# Side-chain swaps in a minibinder against FliW

The target, flagellar assembly factor FliW from a Deltaproteobacteria bacterium: MGEAARQAVAETVAVRSQRFGDYEVPAERILRFPEGLVGFPEARHFVLLDSSHPGSPFRYLLCLDLPELGFVVCDAAHVCPGYVADVPRPAEVPAEDLAVLALVTVPADPRQMTANLMAPLLVDCRSGRGRQVVLDTGRHPIRYPLLAPPATPA

The starting design, a 92-residue minibinder: SEFEEIVKNLKELKKFVKEIVEEIKIDPNSPRVKELRKELGLSLEHFKLMIEIFNELFNAMPDELTEEQARFFSGKAIFILYFFLDQFGKPN

A model of the two together, with the target as the first chain:
Amino acid sequence: MGEAARQAVAETVAVRSQRFGDYEVPAERILRFPEGLVGFPEARHFVLLDSSHPGSPFRYLLCLDLPELGFVVCDAAHVCPGYVADVPRPAEVPAEDLAVLALVTVPADPRQMTANLMAPLLVDCRSGRGRQVVLDTGRHPIRYPLLAPPATPA
Amino acid sequence: SEFEEIVKNLKELKKFVKEIVEEIKIDPNSPRVKELRKELGLSLEHFKLMIEIFNELFNAMPDELTEEQARFFSGKAIFILYFFLDQFGKPN
């Protein structure tokens, strides 16, 4: 075999998940969270998988450091119009390169499904660097109803 | 316009969901329900739950929508559909 052809093959990382299946992911697609996630400071390397259904707003964030740790996430812009404008963006990351993701809690009753809008994940899509930020405005609920209708406003 | 298209699609979906709710009450194994379930890859149990959640959403939707409301309800409908497809749907 040609050495040049072998060197053109990207390195991959195997991901094994009982919940989400088995994958081979290019090493350059690994997301790095140097500070981890709230409650999971050692969960620092992740892969972000798309749904098998085109157009789905759901994506899946799988931890490489803690193989049984995985999260359902969604694009926060799809959850609540105008939310992303309230999120402090890192000055060095252009808006088109920043993904703002909300962690989704999936309970047994789908009506109780929520998105955490208080502590979004901010991912720089160019570098693959991410962080979880906690918004302290009091206007962004931890348990924003995702499937259930809104409470009727007064 | 895009706003008018969103509102039109929401109203059509609402009407469709209301029809399916009534159809399930009469015969949950009607030909249309069977065909919809086959297309979506859903069991009767999950299909009924999905329709029930859609119905609750549309019961909360006002008759006249602002552009913000139209985008909000359209987004909710998308989340309902894809939650059921992702969690319970058979692959196509």

The site on FliW was mostly loops, around Ser51–Pro57, Val106–Met113 and Leu146–Pro153, together with strand residues such as Phe58 and Tyr60 and the helical His78 and Val79. The binder met it with its third and fourth helices. All structures and binding effects here were computed, and none was measured experimentally. Each round modified the working design, the best one up to that point.

## Round 1: Lys76→Ile/Phe83→Leu

On the binder's fourth helix, Lys76 hydrogen-bonded to the target backbone at Pro145, Leu146 and Ala148, while Phe83 lay against FliW's Phe58, Val106, Pro110, Met113 and Leu147. The variant was predicted to bind far worse and was dropped. It could not be placed reliably on the target. Losing lysine's amine, the aromatic ring or both may have been responsible.

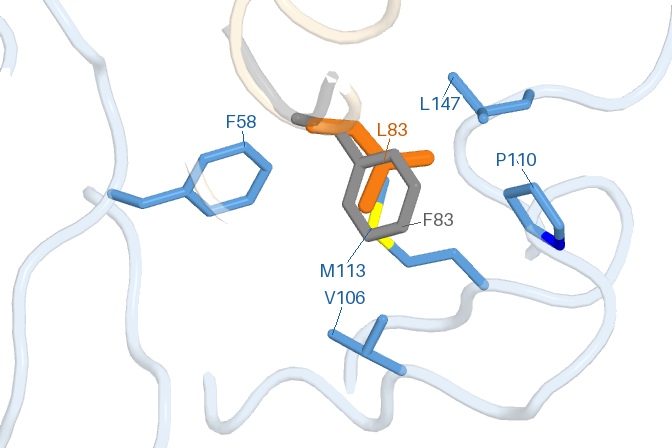
Phe83→Leu near target Phe58, Met113 and Leu147, with the old side chain gray, the new one orange and target residues blue. Throughout, dashed lines are the polar contacts of just the one model drawn; the text counts only contacts that most of the models share.

## Round 2: Phe73→Tyr/Phe79→Leu

On the same helix, Phe73 touched target Pro150, and Phe79 reached target Pro57, Phe58, Cys74, His78, Val79 and Leu146. Predicted to bind better, this variant became the working design. Tyr73 stayed against Pro150, while Leu79 kept only Pro57, Phe58 and His78, and binder Asp86 lost a hydrogen bond to target Tyr60. These contacts did not explain the gain.

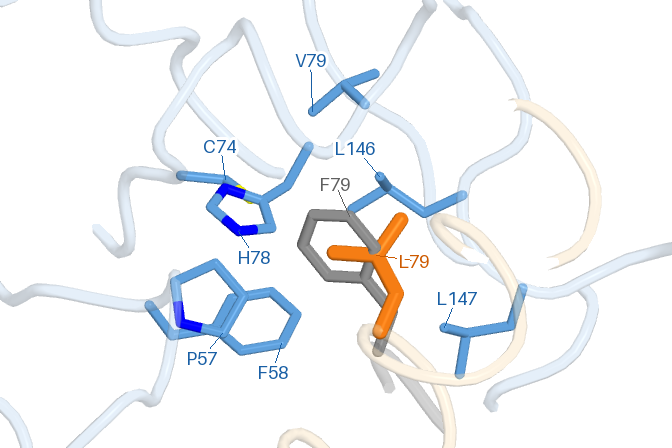
Phe79→Leu beside target Pro57, Phe58 and His78.

## Round 3: Glu56→Arg/Tyr82→Arg

Glu56, on the binder's third helix, formed a salt bridge with target Arg111. Tyr82, on the fourth, lay along FliW's His53 and Gly55–Phe58 and hydrogen-bonded to its Pro54 backbone. Predicted binding was far worse, so neither swap was kept. No trustworthy binding geometry emerged. Arg56 may have repelled Arg111, and a flexible arginine may have been a poor substitute for tyrosine's flat ring.

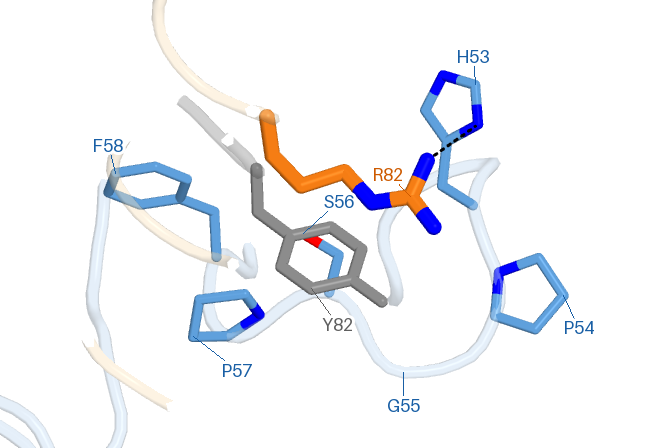
Tyr82→Arg with target residues His53 through Phe58.

## Round 4: Leu85→Phe/Asp86→Thr

Late in the binder's fourth helix, Leu85 touched target His53, and Asp86 hydrogen-bonded to target Ser51, His53 and Ser56. The pair was predicted to bind much worse and was discarded. Phe85 added a backbone hydrogen bond to His53, but Thr86 bonded only to the serines. Neutral threonine perhaps held this polar loop less well than a carboxylate, though the bulkier Phe85 could also have contributed.

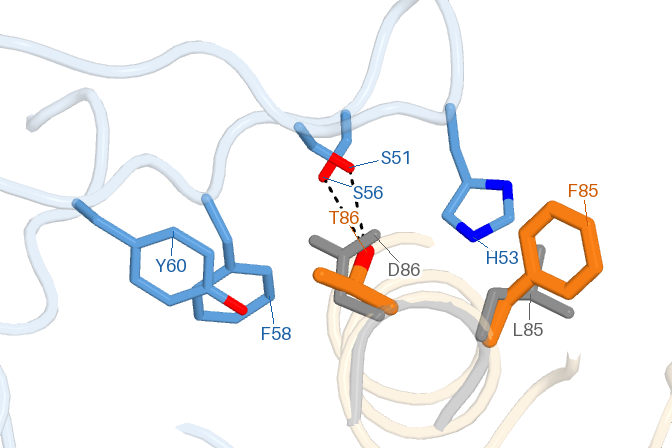
Leu85→Phe/Asp86→Thr near target Ser51, His53 and Ser56.

## Round 5: Leu57→Trp/Phe83→Val

Leu57, on the binder's third helix, touched only target Pro149, while Phe83 occupied the hydrophobic patch around target Phe58 and Met113. Together the swaps gave better predicted binding and were carried forward. Trp57 spread across FliW's Leu147–Pro150 and hydrogen-bonded to the Leu147 backbone. Val83 retained target Phe58, Met113 and Leu147 but gave up Val106 and Pro110. The broad indole plausibly helped, although neither swap was tested alone.

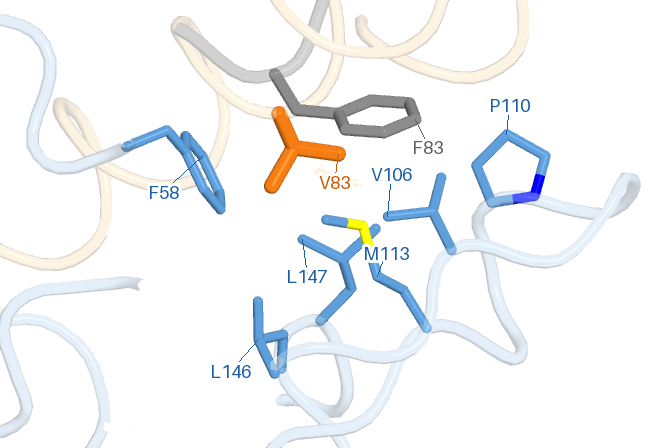
Phe83→Val among target Phe58, Met113 and Leu147.

## Round 6: Tyr82→Thr/Asp86→Pro

Binder Tyr82 and Asp86 both held the target's Ser51–Phe58 stretch. With both replaced, the design was predicted to bind far worse and was set aside. The binder shifted, Thr82 reached only target Ser56 and Phe58, and Pro86 made no lasting contact. Proline lacks aspartate's hydrogen-bonding side chain and may also have distorted the helix.

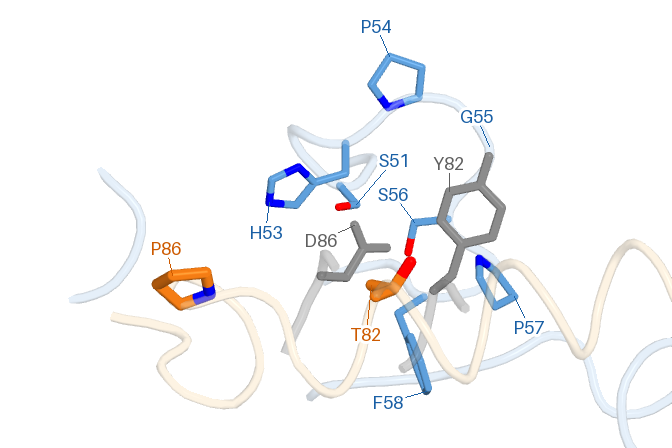
Tyr82→Thr/Asp86→Pro beside target Ser51 and His53 through Phe58.

## Round 7: Tyr82→Ser/Val83→Leu

Binder Tyr82 covered FliW's His53 loop, and Val83 met target Phe58, Met113 and Leu147. The prediction was for much worse binding, leaving the working design unchanged. Leu83 kept valine's partners, whereas Ser82 touched just target Ser56 and Phe58. That pointed to the missing ring, without excluding crowding by leucine.

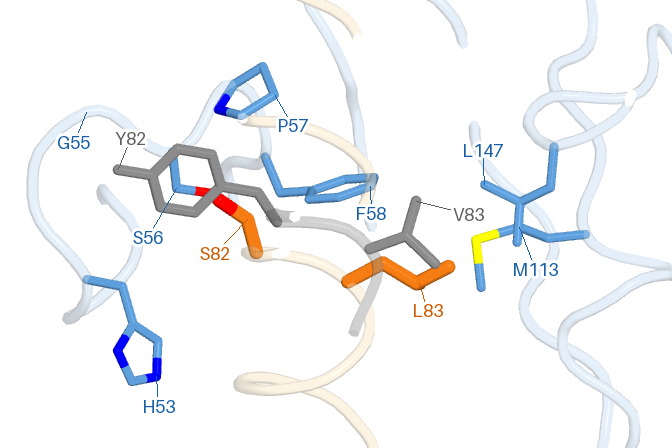
Tyr82→Ser/Val83→Leu with target Ser56, Phe58, Met113 and Leu147.

## Round 8: Trp57→Tyr

Binder Trp57 rested on target Leu147–Pro150 and bonded to the Leu147 backbone. The tyrosine version was predicted to bind about as well, and tryptophan stayed. Tyr57 touched target Ala148 and Pro150 and hydrogen-bonded to the Ala148 backbone. Either aromatic hydrogen-bond donor apparently suited this loop.

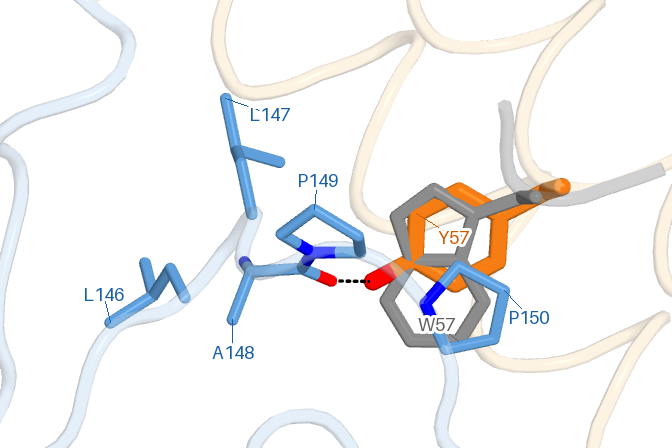
Trp57→Tyr along target Leu146 through Pro150.

## Round 9: Gln87→Phe

At the end of the binder's fourth helix, Gln87 hydrogen-bonded to target Tyr60 and touched Val106 and Met113. This variant was predicted to bind better and became the working design. Phe87 contacted those same target residues and also reached Phe58 and Val72. Filling this largely nonpolar pocket probably outweighed the lost hydrogen bond.

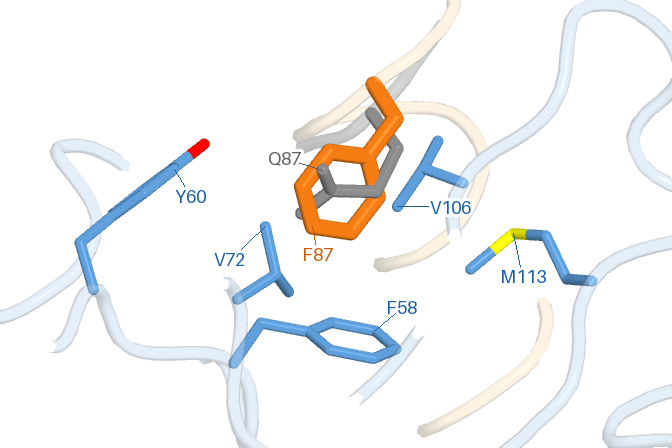
Gln87→Phe among target Phe58, Tyr60, Val72, Val106 and Met113.

## Round 10: Leu85→Gly/Phe88→Leu

Binder Leu85 leaned on target His53, while Phe88, in the loop after the fourth helix, covered target Val106, Pro110 and Met113. Modelled binding became far worse, and the pair was rejected. Gly85 made a backbone hydrogen bond to His53, Leu88 kept only Pro110, and binder Phe87 lost target Tyr60. Reduced hydrophobic coverage was a likely cause, and glycine may have loosened the helix.

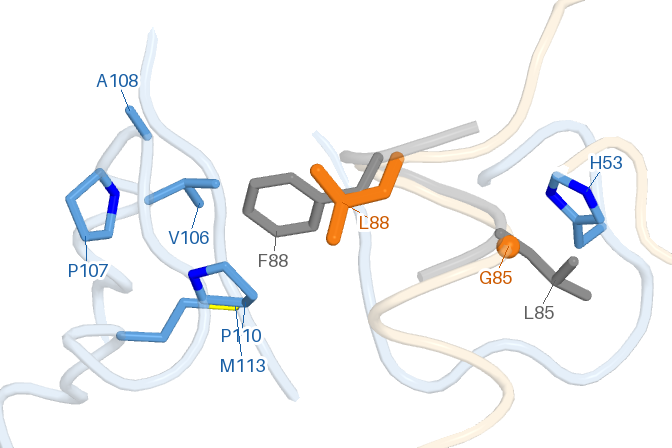
Leu85→Gly/Phe88→Leu near target His53, Val106, Pro110 and Met113.

## Round 11: Phe84→Leu/Phe88→Ile

Both binder rings touched target Pro110, with Phe88 also meeting Val106 and Met113. This design was predicted to bind far worse, so the phenylalanines remained. Leu84 had no stable partner, and Ile88 merely grazed Pro110. The smaller aliphatic side chains seemingly could not span the surface that the rings had covered.

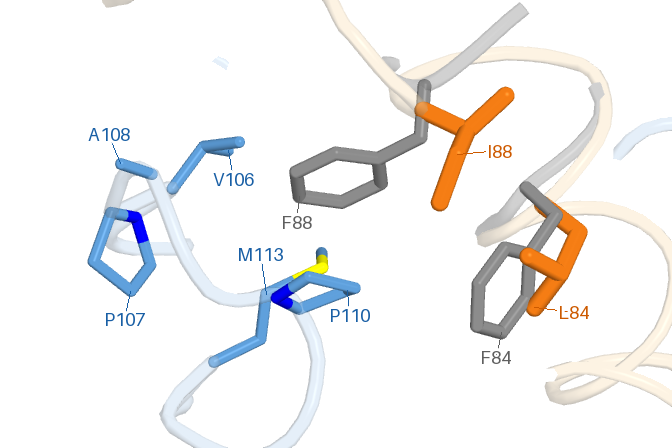
Phe84→Leu/Phe88→Ile beside target Val106, Pro110 and Met113.

## Round 12: Tyr73→Phe/Phe88→Tyr

Binder Tyr73 by now only brushed target Pro150, while Phe88 still met target Val106, Pro110 and Met113. Predicted binding was essentially unchanged, and the swaps were not adopted. Phe73 made no persistent contact. Tyr88 preserved the ring's contacts and added a hydrogen bond to FliW's Pro107 backbone, suggesting that the ring mattered more than the hydroxyl.

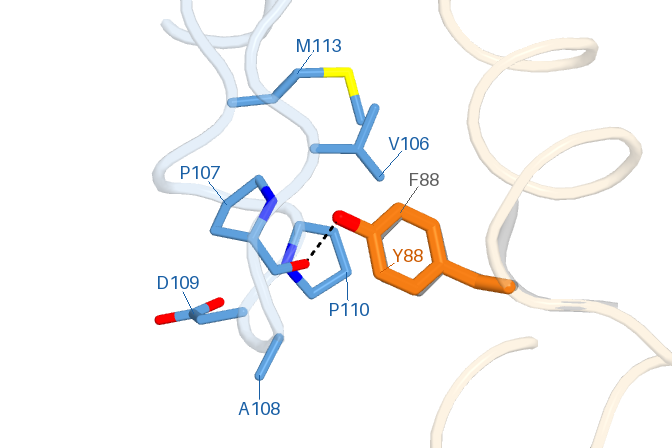
Phe88→Tyr with target Val106 through Pro110 and Met113.

## Round 13: Glu52→Trp/Glu56→Leu

Both glutamates, on the binder's third helix, formed salt bridges with target Arg111. Without them the design was predicted to bind worse and was not kept. Trp52 scarcely reached Arg111, Leu56 only skimmed target Pro149, and binder Ile53 lost its Arg111 contact. The hydrophobic replacements apparently offered too little to offset the lost charge pairing.

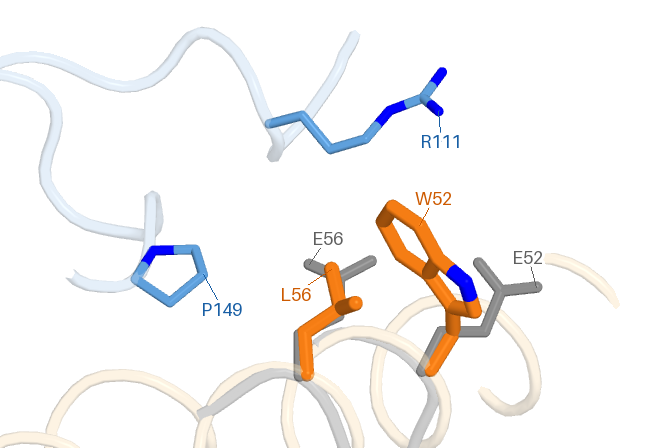
Glu52→Trp/Glu56→Leu near target Arg111 and Pro149.

## Round 14: Trp57→Leu/Tyr82→Asn

Binder Trp57 lay along target Leu147–Pro150, and Tyr82 along target His53–Phe58. Worse binding was predicted, and the working design stood. Leu57 touched only Pro150, while Asn82 kept Ser56, Pro57 and Phe58. Each swap removed a ring and a hydrogen bond to the target backbone, so either could have been costly.

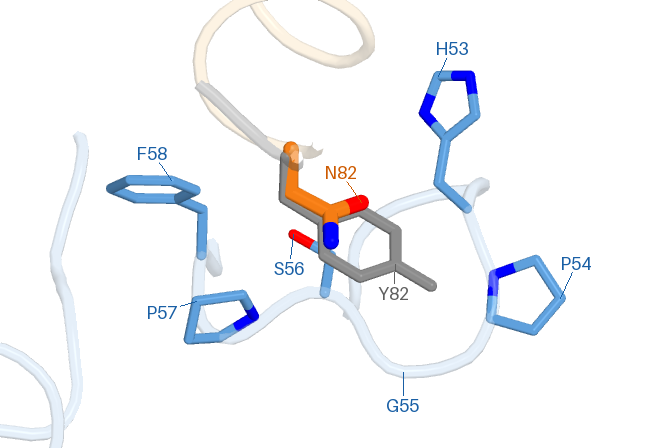
Tyr82→Asn alongside target His53 through Phe58.

## Round 15: Lys76→Asn/Leu79→Met

In the working design, Lys76 now bonded to the backbone of target Val79, and Leu79 touched target Phe58 and Leu146. The variant was predicted to bind about equally well and was passed over. Asn76 made only glancing contact with Leu146, while Met79 met FliW's Pro57, Phe58, His78 and Val79. Either the lysine's bond was dispensable here or methionine may have compensated.

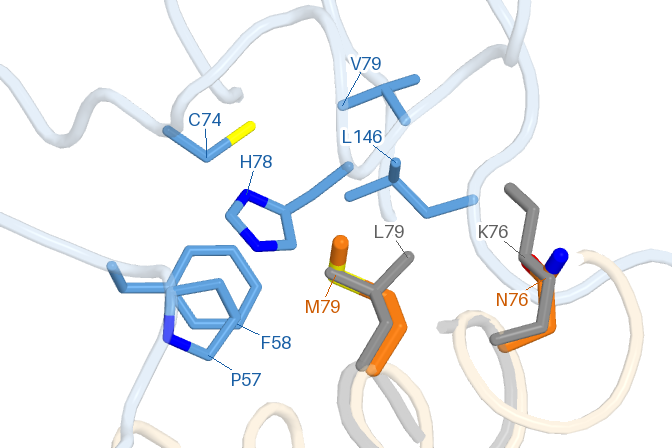
Lys76→Asn/Leu79→Met among target Phe58, His78, Val79 and Leu146.

## Round 16: Asn59→Lys/Tyr82→Val

Asn59, on the binder's third helix, hardly reached target Pro153, whereas Tyr82 lined FliW's His53 loop. The result was predicted to bind far worse and was discarded. Lys59 found no regular partner, and Val82 retained only target Ser56 and Phe58. Losing tyrosine's reach and its bond to target Pro54 seemed the likelier cause.

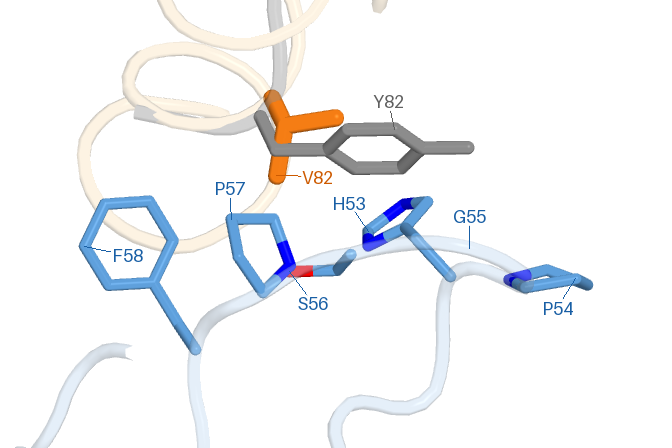
Tyr82→Val next to target His53 through Phe58.

## The final design

The best design overall came from round 9: SEFEEIVKNLKELKKFVKEIVEEIKIDPNSPRVKELRKELGLSLEHFKLMIEIFNEWFNAMPDELTEEQARFYSGKAILILYVFLDFFGKPN

It carried Leu57→Trp/Phe73→Tyr/Phe79→Leu/Phe83→Val/Gln87→Phe and was predicted to bind far better than the start, with a confidently modelled interface.

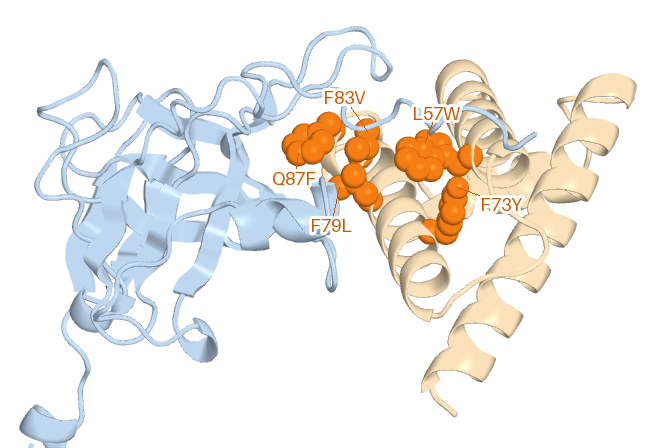
The final complex, with FliW pale blue, the binder pale orange and side chains that differ from the start as orange spheres.

## What FliW wants from a binder

The predictions favored aromatic side chains against FliW's proline-containing loops and hydrophobic patch. The clearest case was phenylalanine at binder position 87, which improved predicted binding on its own. Tryptophan or tyrosine served at binder position 57, each lying on the target's C-terminal loop and bonding to its backbone.

Paired swaps gave less direct support for binder Tyr82, Phe84 and phenylalanine or tyrosine at 88. They also favored binder Leu85 and Asp86 against the target's His53 loop, and glutamates at 52 and 56 facing target Arg111. Binder positions 73, 76, 79 and 83 accepted some changes, though these were never isolated.

The predictions argued against replacing binder Tyr82, since every variant lacking it fared worse. They also disfavored designs that traded the rings at 84 and 88 for smaller aliphatic groups, removed the acidic contacts, or put proline or glycine late in the fourth helix.